User: How does a nanobody grip a patch made mostly of loops, where charged and polar side chains lie among greasy ones? The target is a plastocyanin/azurin family copper-binding protein from Aliamphritea.

Target sequence: MPGKTELSKQVVNNQLPDISRRNWLFRVMQLGGALALPVPLVSLAAQQYKVSIQSFAFVPAQLKVAPGDQITWFNEDIVPHTATAKDHSWDTGIIEPGQQVTVQIPAGAGAEYYCLYHPMMLGSIS

Starting nanobody, numbered sequentially: QVQLAESGGGLVQPGGSLRLSCSASGGFSSIYLMGWYRQAPGKQRELVASINFLVDDYTNYADSVKGRFTISRDNVEKRVYLEMNNLKPEDTAVYYCNARASGVSYWGQGTQVTVSS

Structure prediction before any mutation:
Amino acid sequence: MPGKTELSKQVVNNQLPDISRRNWLFRVMQLGGALALPVPLVSLAAQQYKVSIQSFAFVPAQLKVAPGDQITWFNEDIVPHTATAKDHSWDTGIIEPGQQVTVQIPAGAGAEYYCLYHPMMLGSIS
Amino acid sequence: QVQLAESGGGLVQPGGSLRLSCSASGGFSSIYLMGWYRQAPGKQRELVASINFLVDDYTNYADSVKGRFTISRDNVEKRVYLEMNNLKPEDTAVYYCNARASGVSYWGQGTQVTVSS
Repeated sequence: MPGKTELSKQVVNNQLPDISRRNWLFRVMQLGGALALPVPLVSLAAQQYKVSIQSFAFVPAQLKVAPGDQITWFNEDIVPHTATAKDHSWDTGIIEPGQQVTVQIPAGAGAEYYCLYHPMMLGSIS
Repeated sequence: QVQLAESGGGLVQPGGSLRLSCSASGGFSSIYLMGWYRQAPGKQRELVASINFLVDDYTNYADSVKGRFTISRDNVEKRVYLEMNNLKPEDTAVYYCNARASGVSYWGQGTQVTVSS
């Protein structure tokens, strides 16, 4: 009886099955074979990278990423910074000291970026 | 939430001038970067000029407009301008104002500029 209430807590775990009906099939197979696992293929492709901002520099200054990857800039300086694409197709906004911002890099995004406060602070992604 | 409205577009002969204006409301003080973009038919939208509020209104221009276009702002009226001189047919496009606040872009609806020979 009562147990039909919501699964709103399950919603919180969105990593769960979004079972669309297709996904249901995968689950059944996993029960039978465990192998399906696989998958990990995981798209691990979707990588997450970190760039430290310290001493008025991006570290690393050059980073190789693919579209859809995420980069987190962490500001270890005591002044604010940004990471802003030179063509302005993306940017972190202002990153206050001690804070961090994550950006998912758009397809076709500009490869070079800089700090709006310190235009000679340069970085690149490729 | 920032709202932008462009004005000043129109039809002009080659060699003529136009001045675009972009009024910002709803949070001008939180904006740190504004610019003008343009999109001609069949082309990708491109940055034309920008003004960086974080460093004494430092300006930047696309090479194709450098020396002919000037971006500026008026804090009292919360507006950004694009003065366009010596206009060429290749400047024909819809011009969009853009503002960035807190990592988010806000766009105006666009104003048509047509340079007809």

Model: It has to cover the greasy surface while giving buried polar groups partners. All structures and outcomes here are computed, not measured.

Initially, the binder's Y32 (CDR1) hydrogen-bonds to the target's D91 and lies against G93 and L116, while L33 touches H88 and L116. In CDR2, N52 hydrogen-bonds to the L116 backbone, L54 covers L116 and Y117, and V55 meets Y117. Framework L47 touches H88, and R100 (CDR3) forms a salt bridge with D91.

User: Every mutation is in the binder, and the best design so far is the baseline. Is the Y32T, L54I variant predicted to bind worse than the start?

Model: Yes, far worse, with no reliable pose. Threonine probably cannot reach D91 as tyrosine does, and isoleucine reshapes the contact with L116 and Y117.

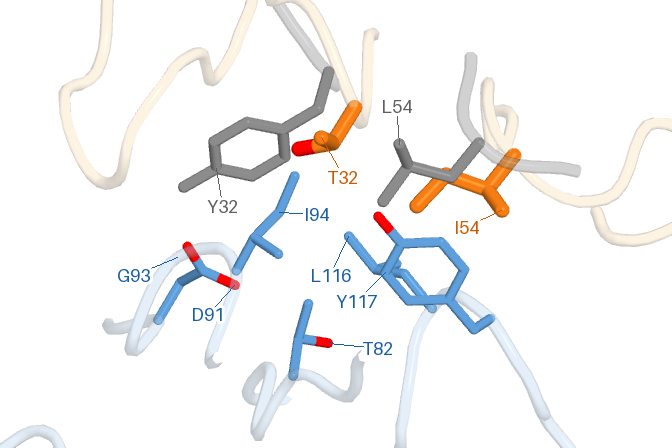
Y32T and L54I near target D91, L116 and Y117, with old side chains gray, new ones orange and target residues blue. The close-ups each come from a single predicted structure, whose polar contacts are dashed; the description keeps to bonds found in a majority of the models.

User: After Y32T and R100L, is predicted binding more or less avid?

Model: Much less, and the placement is uncertain. The mutations remove both the hydrogen bond and the salt bridge to D91, plausibly leaving its charge unpartnered.

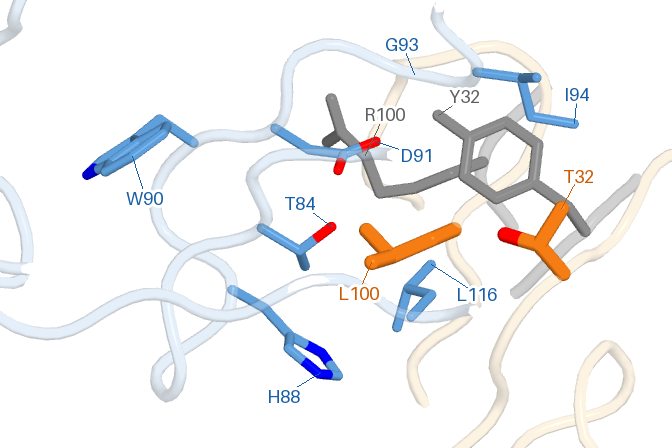
R100L and Y32T near target W90, D91 and L116.

User: If built, would S50Q with G103N beat the baseline?

Model: Probably not; it is predicted to fall short. Q50 (CDR2) leans on H88, which serine only grazed, and binder Y58 reaches P119. But N103 (CDR3) stays marginal, as glycine was, and Y32 loses G93.

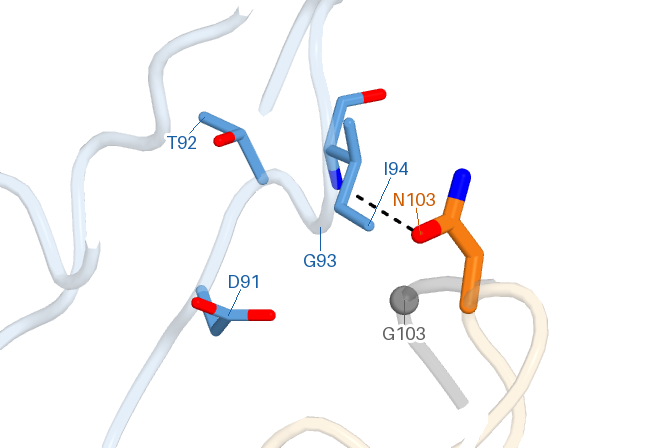
G103N near target D91, T92, G93 and I94.

User: Is the V55I, Y58D variant a weaker binder in the model?

Model: No, it's better, and becomes the baseline. Isoleucine keeps valine's Y117 contact and adds P119, so its extra carbon may help cover these rings. Position 58 (CDR2) has no consistent contact either way, though it could still contribute.

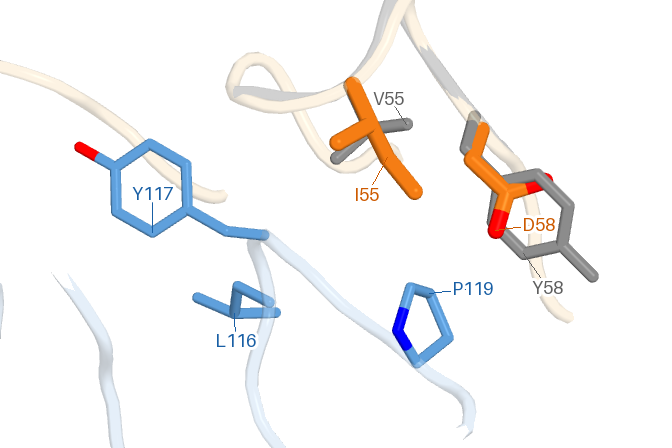
V55I and Y58D near target Y117 and P119.

User: Do I55T and G103F raise or lower expected binding?

Model: They lower it sharply. The smaller, polar T55 keeps P119 but loses Y117, and F103 merely brushes I94. Binder Y32 loses its packing against D91 and G93, and N52 against L116, suggesting wider disruption.

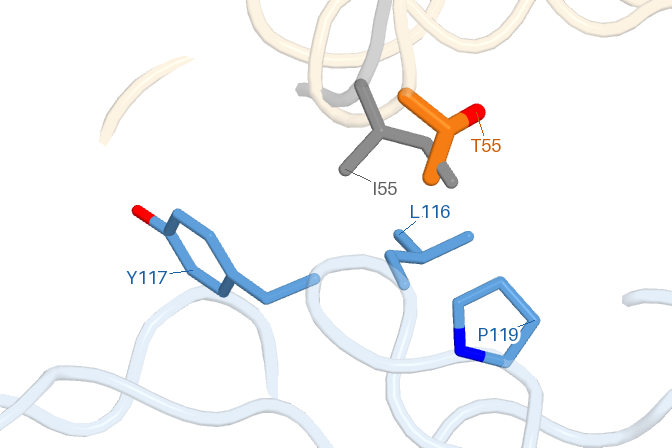
I55T near target L116, Y117 and P119.

User: Would S30R with I55F outperform the baseline?

Model: Most likely, by the prediction, so both carry forward. R30 (CDR1) reaches I94, which serine did not, perhaps using its hydrocarbon stem. Binder L54 also gains I94, while F55 keeps P119 but gives up Y117. Better coverage of I94 may outweigh that loss.

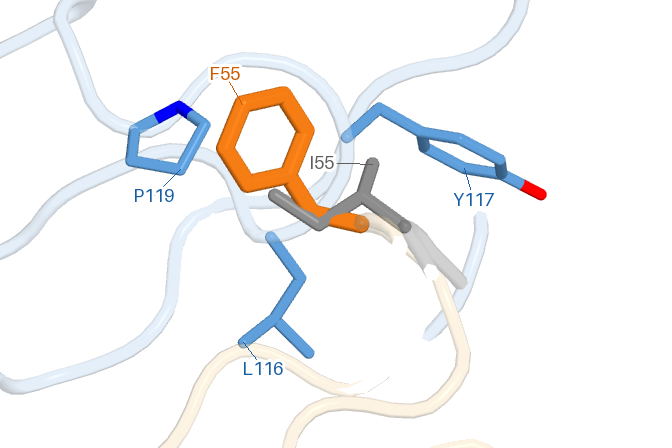
I55F near target L116, Y117 and P119.

User: Is modelled binding worse with S50Q and F55I?

Model: Yes, far worse. Q50 hydrogen-bonds to H88 and I55 recovers Y117, but the binder shifts position. Those local gains don't explain the decline.

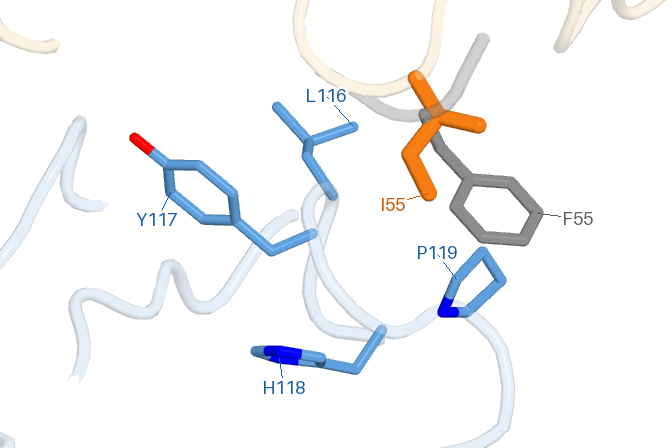
F55I near target Y117, H118 and P119.

User: And after S50Q with D57G, is it more or less avid?

Model: Much less, the model suggests. Q50 again bonds to H88, and F55 gains Y117, but the pose moves and binder L33 loses H88. Position 57 (CDR2) has no stable contact before or after.

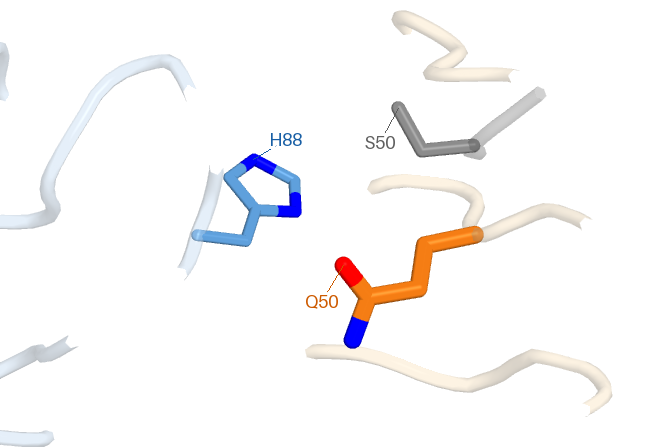
S50Q beside target H88.

User: Would an L33I, L54I variant beat the baseline?

Model: Probably not; it is predicted to fall far short, without a dependable pose. Both leucines rest on target L116, with L33 also on H88 and L54 on I94 and Y117. Branching nearer the backbone may spoil that fit despite the similar greasiness.

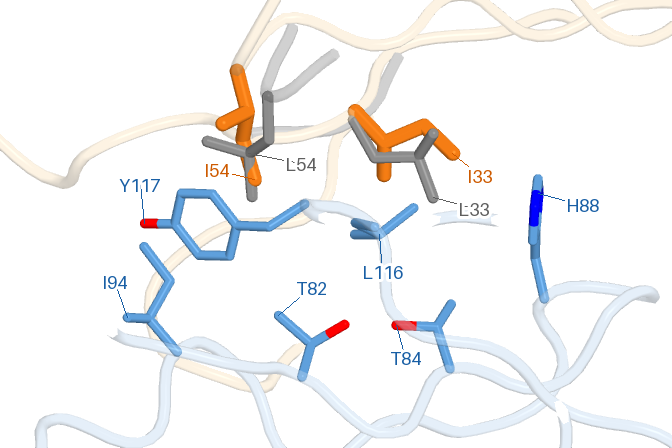
L54I and L33I laid onto the baseline pose, near target H88, L116 and Y117.

User: Is R30V with R100L predicted to be worse?

Model: Yes, by a wide margin. V30 loses I94, and L100 trades W90 and the D91 salt bridge for contact with H88. The binder shifts, and Y32 lets go of D91 and G93. New hydrogen bonds from binder Y37 and N98 to H88 apparently cannot compensate.

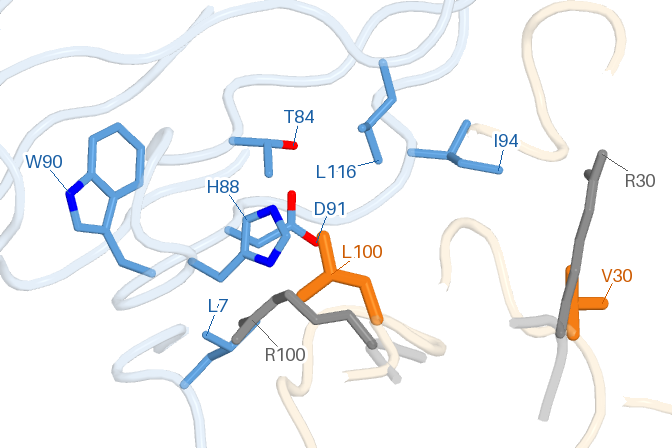
R100L and R30V near target H88, D91 and I94.

User: Together, do S50Q, F53T, F55I and D57G make computed binding more or less avid?

Model: More avid, giving a new baseline. Q50 hydrogen-bonds to H88, and I55 spans Y117 and P119. Binder D58 now hydrogen-bonds to Y114, and framework N60 meets H88. L54 loses I94, and R100 keeps its D91 salt bridge but not its packing there.

Neither F53 (CDR2) nor T53 holds the target, and neither does position 57. Since S50Q fared badly with F55I or D57G alone, the combination may let CDR2 settle differently, but no mutation is isolated.

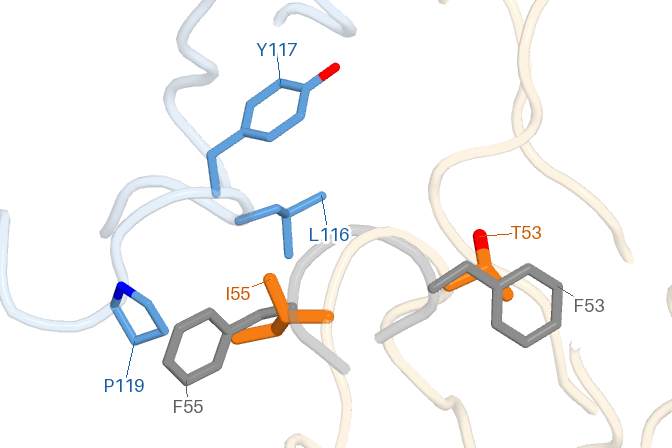
F55I and F53T near target L116, Y117 and P119.

User: On this baseline, would Y32T with L54I come out ahead?

Model: Probably not; predicted binding drops steeply. T32 retains I94 and L116 but loses G93 and the D91 hydrogen bond. I54 keeps leucine's partners, which points tentatively to the missing tyrosine. Binder N60 also loses H88, while R30 gains a salt bridge to E96.

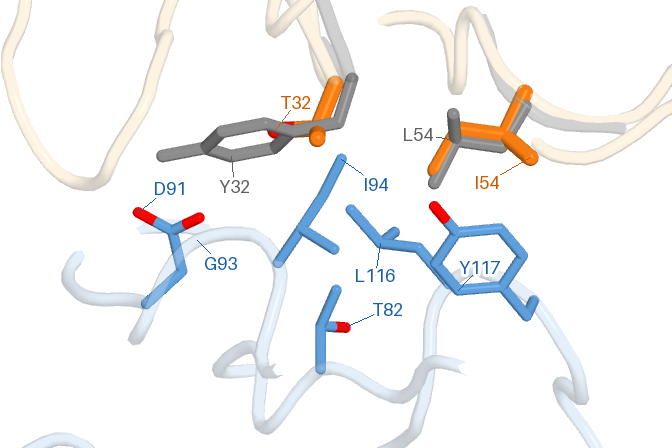
Y32T and L54I near target D91, I94, L116 and Y117.

User: Is the Y32L, D58R variant expected to bind worse?

Model: Yes, far worse, and no convincing complex emerges. Leucine has no hydroxyl for D91, and arginine replaces the carboxylate bonded to Y114 with a long, positive side chain. Either could be responsible.

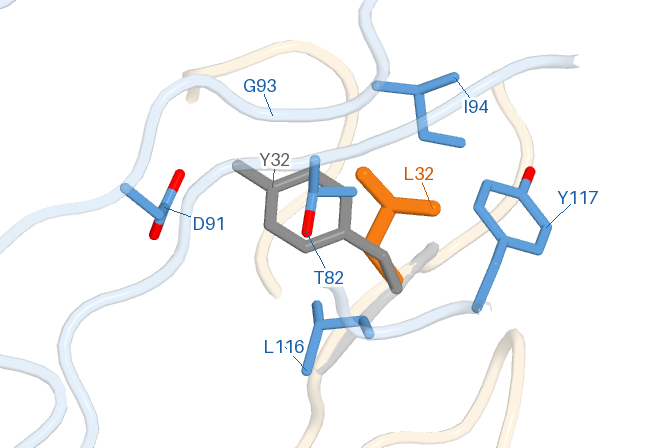
Y32L laid onto the baseline pose, near target D91, G93 and L116.

User: After L33S, L54R, I55P and R100L, which way does predicted binding move?

Model: Far down, with the pose unresolved. These mutations shrink a contact with H88 and L116, put charge beside L116 and Y117, constrain the CDR2 backbone and remove the D91 salt bridge. Their effects can't be separated.

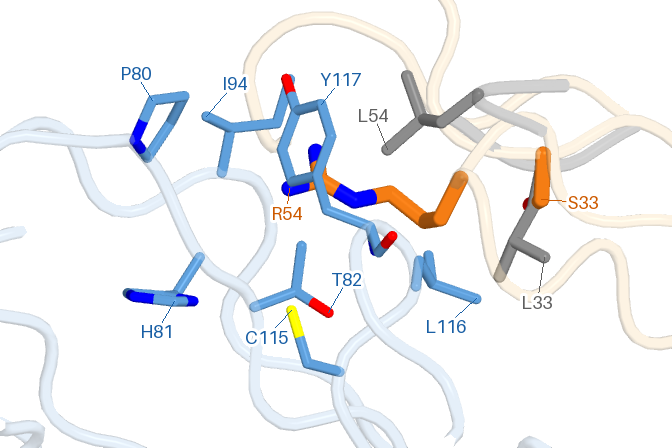
L54R and L33S laid onto the baseline pose, near target I94, L116 and Y117.

User: Would R30M, Y32V, L33S and D58W together beat the baseline?

Model: Probably not; the model puts them far behind and cannot place the binder reliably. V32 and S33 offer less to cover L116, and the side chains bonded to D91 and Y114 are gone. Whether methionine could replace arginine against I94 remains unknown.

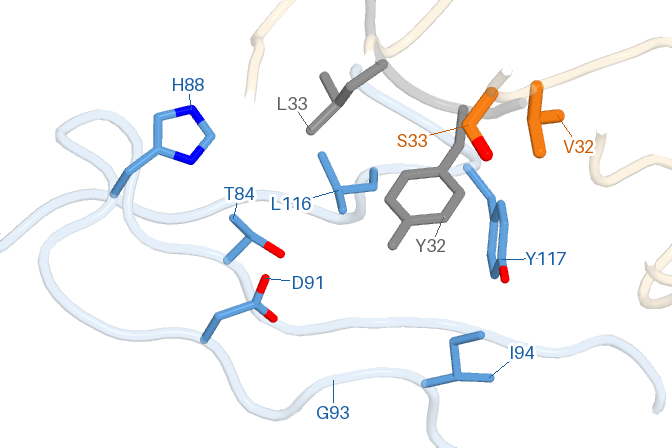
Y32V and L33S near target H88, D91 and L116.

User: Is predicted binding worse with the reversions R30S, Q50S, I55V and G57D?

Model: Yes, worse. S30 loses I94 and binder N60 loses H88, which may explain it. S50 still bonds to H88, V55 still spans Y117 and P119, and position 57 stays off the target. Those retained contacts therefore don't require glutamine or isoleucine.

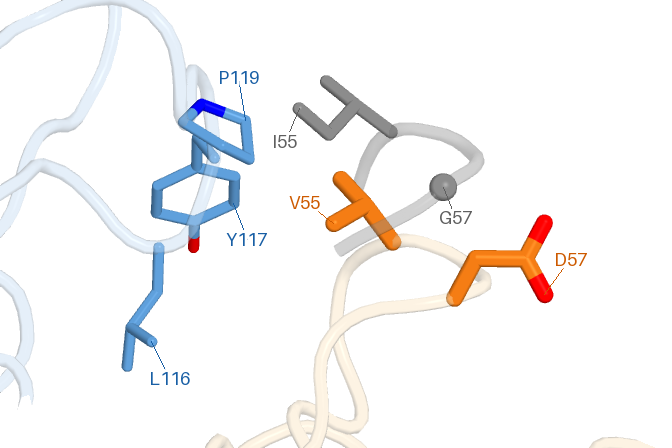
I55V and G57D near target Y117 and P119.

User: With Y32F and L54G, is the modelled binder more or less avid?

Model: Much less, with no trustworthy pose. Phenylalanine keeps the ring but lacks the hydroxyl for D91, while glycine removes the side chain covering L116 and Y117. The hydroxyl alone can't be blamed.

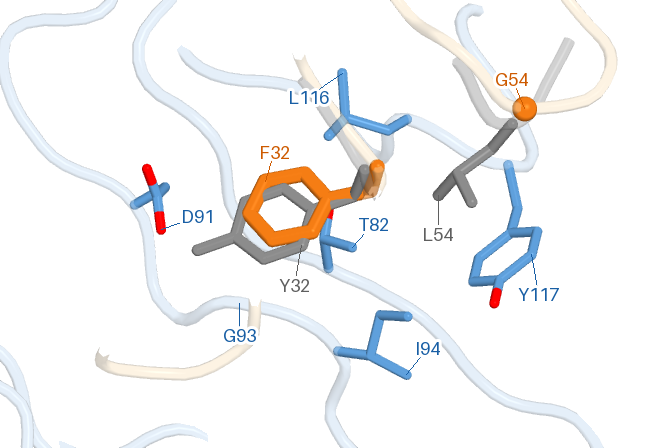
Y32F and L54G laid onto the baseline pose, near target D91, L116 and Y117.

User: Would I55D with G103M improve on the baseline?

Model: Probably not; it is predicted to be far weaker, and its position is uncertain. Aspartate brings charge to where isoleucine covered Y117 and P119, and methionine may crowd the spot where glycine skimmed D91 and G93.

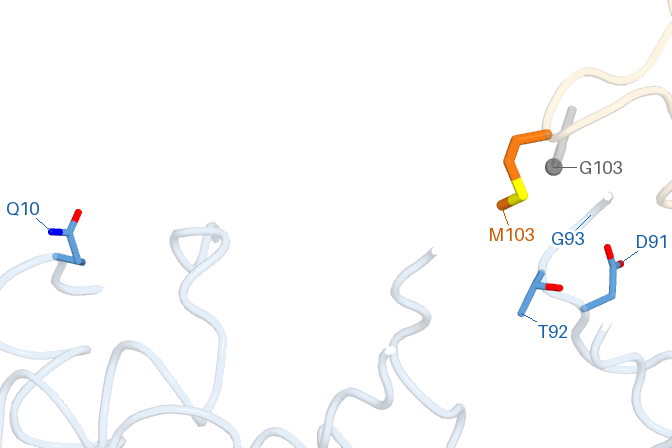
G103M near target D91, T92 and G93.

User: Which design is best overall?

Model: The one from round 11, carrying S30R, S50Q, F53T, V55I, D57G and Y58D. It is predicted to bind far better than the start, with a confidently modelled interface.

Final sequence: QVQLAESGGGLVQPGGSLRLSCSASGGFSRIYLMGWYRQAPGKQRELVAQINTLIDGDTNYADSVKGRFTISRDNVEKRVYLEMNNLKPEDTAVYYCNARASGVSYWGQGTQVTVSS

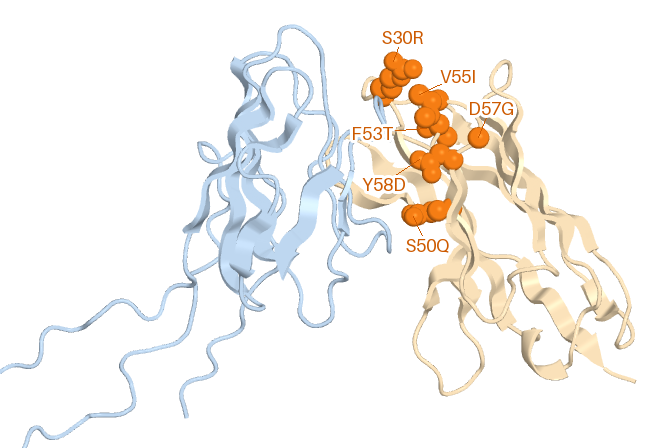
The final complex, with the target pale blue, the binder pale orange and changed side chains as orange spheres.

User: What does this target want from a binder?

Model: The predictions favor polar partners around a hydrophobic center. On the binder, keep Y32 and R100 for the target's D91, leucines at 33 and 54 for L116, and N52 for its backbone. Position 55 suits a hydrophobic side chain facing Y117 and P119. The long R30 reaches I94, and in the final combination Q50 bonds to H88 and D58 to Y114, with N60 also against H88.

Avoid stripping D91 of its partners, putting polar residues at 55, replacing the two leucines or enlarging G103. These mutations always came with others, so each warning is an inference. Judge CDR2 mutations together, because a new hydrogen bond alone does not guarantee better predicted binding.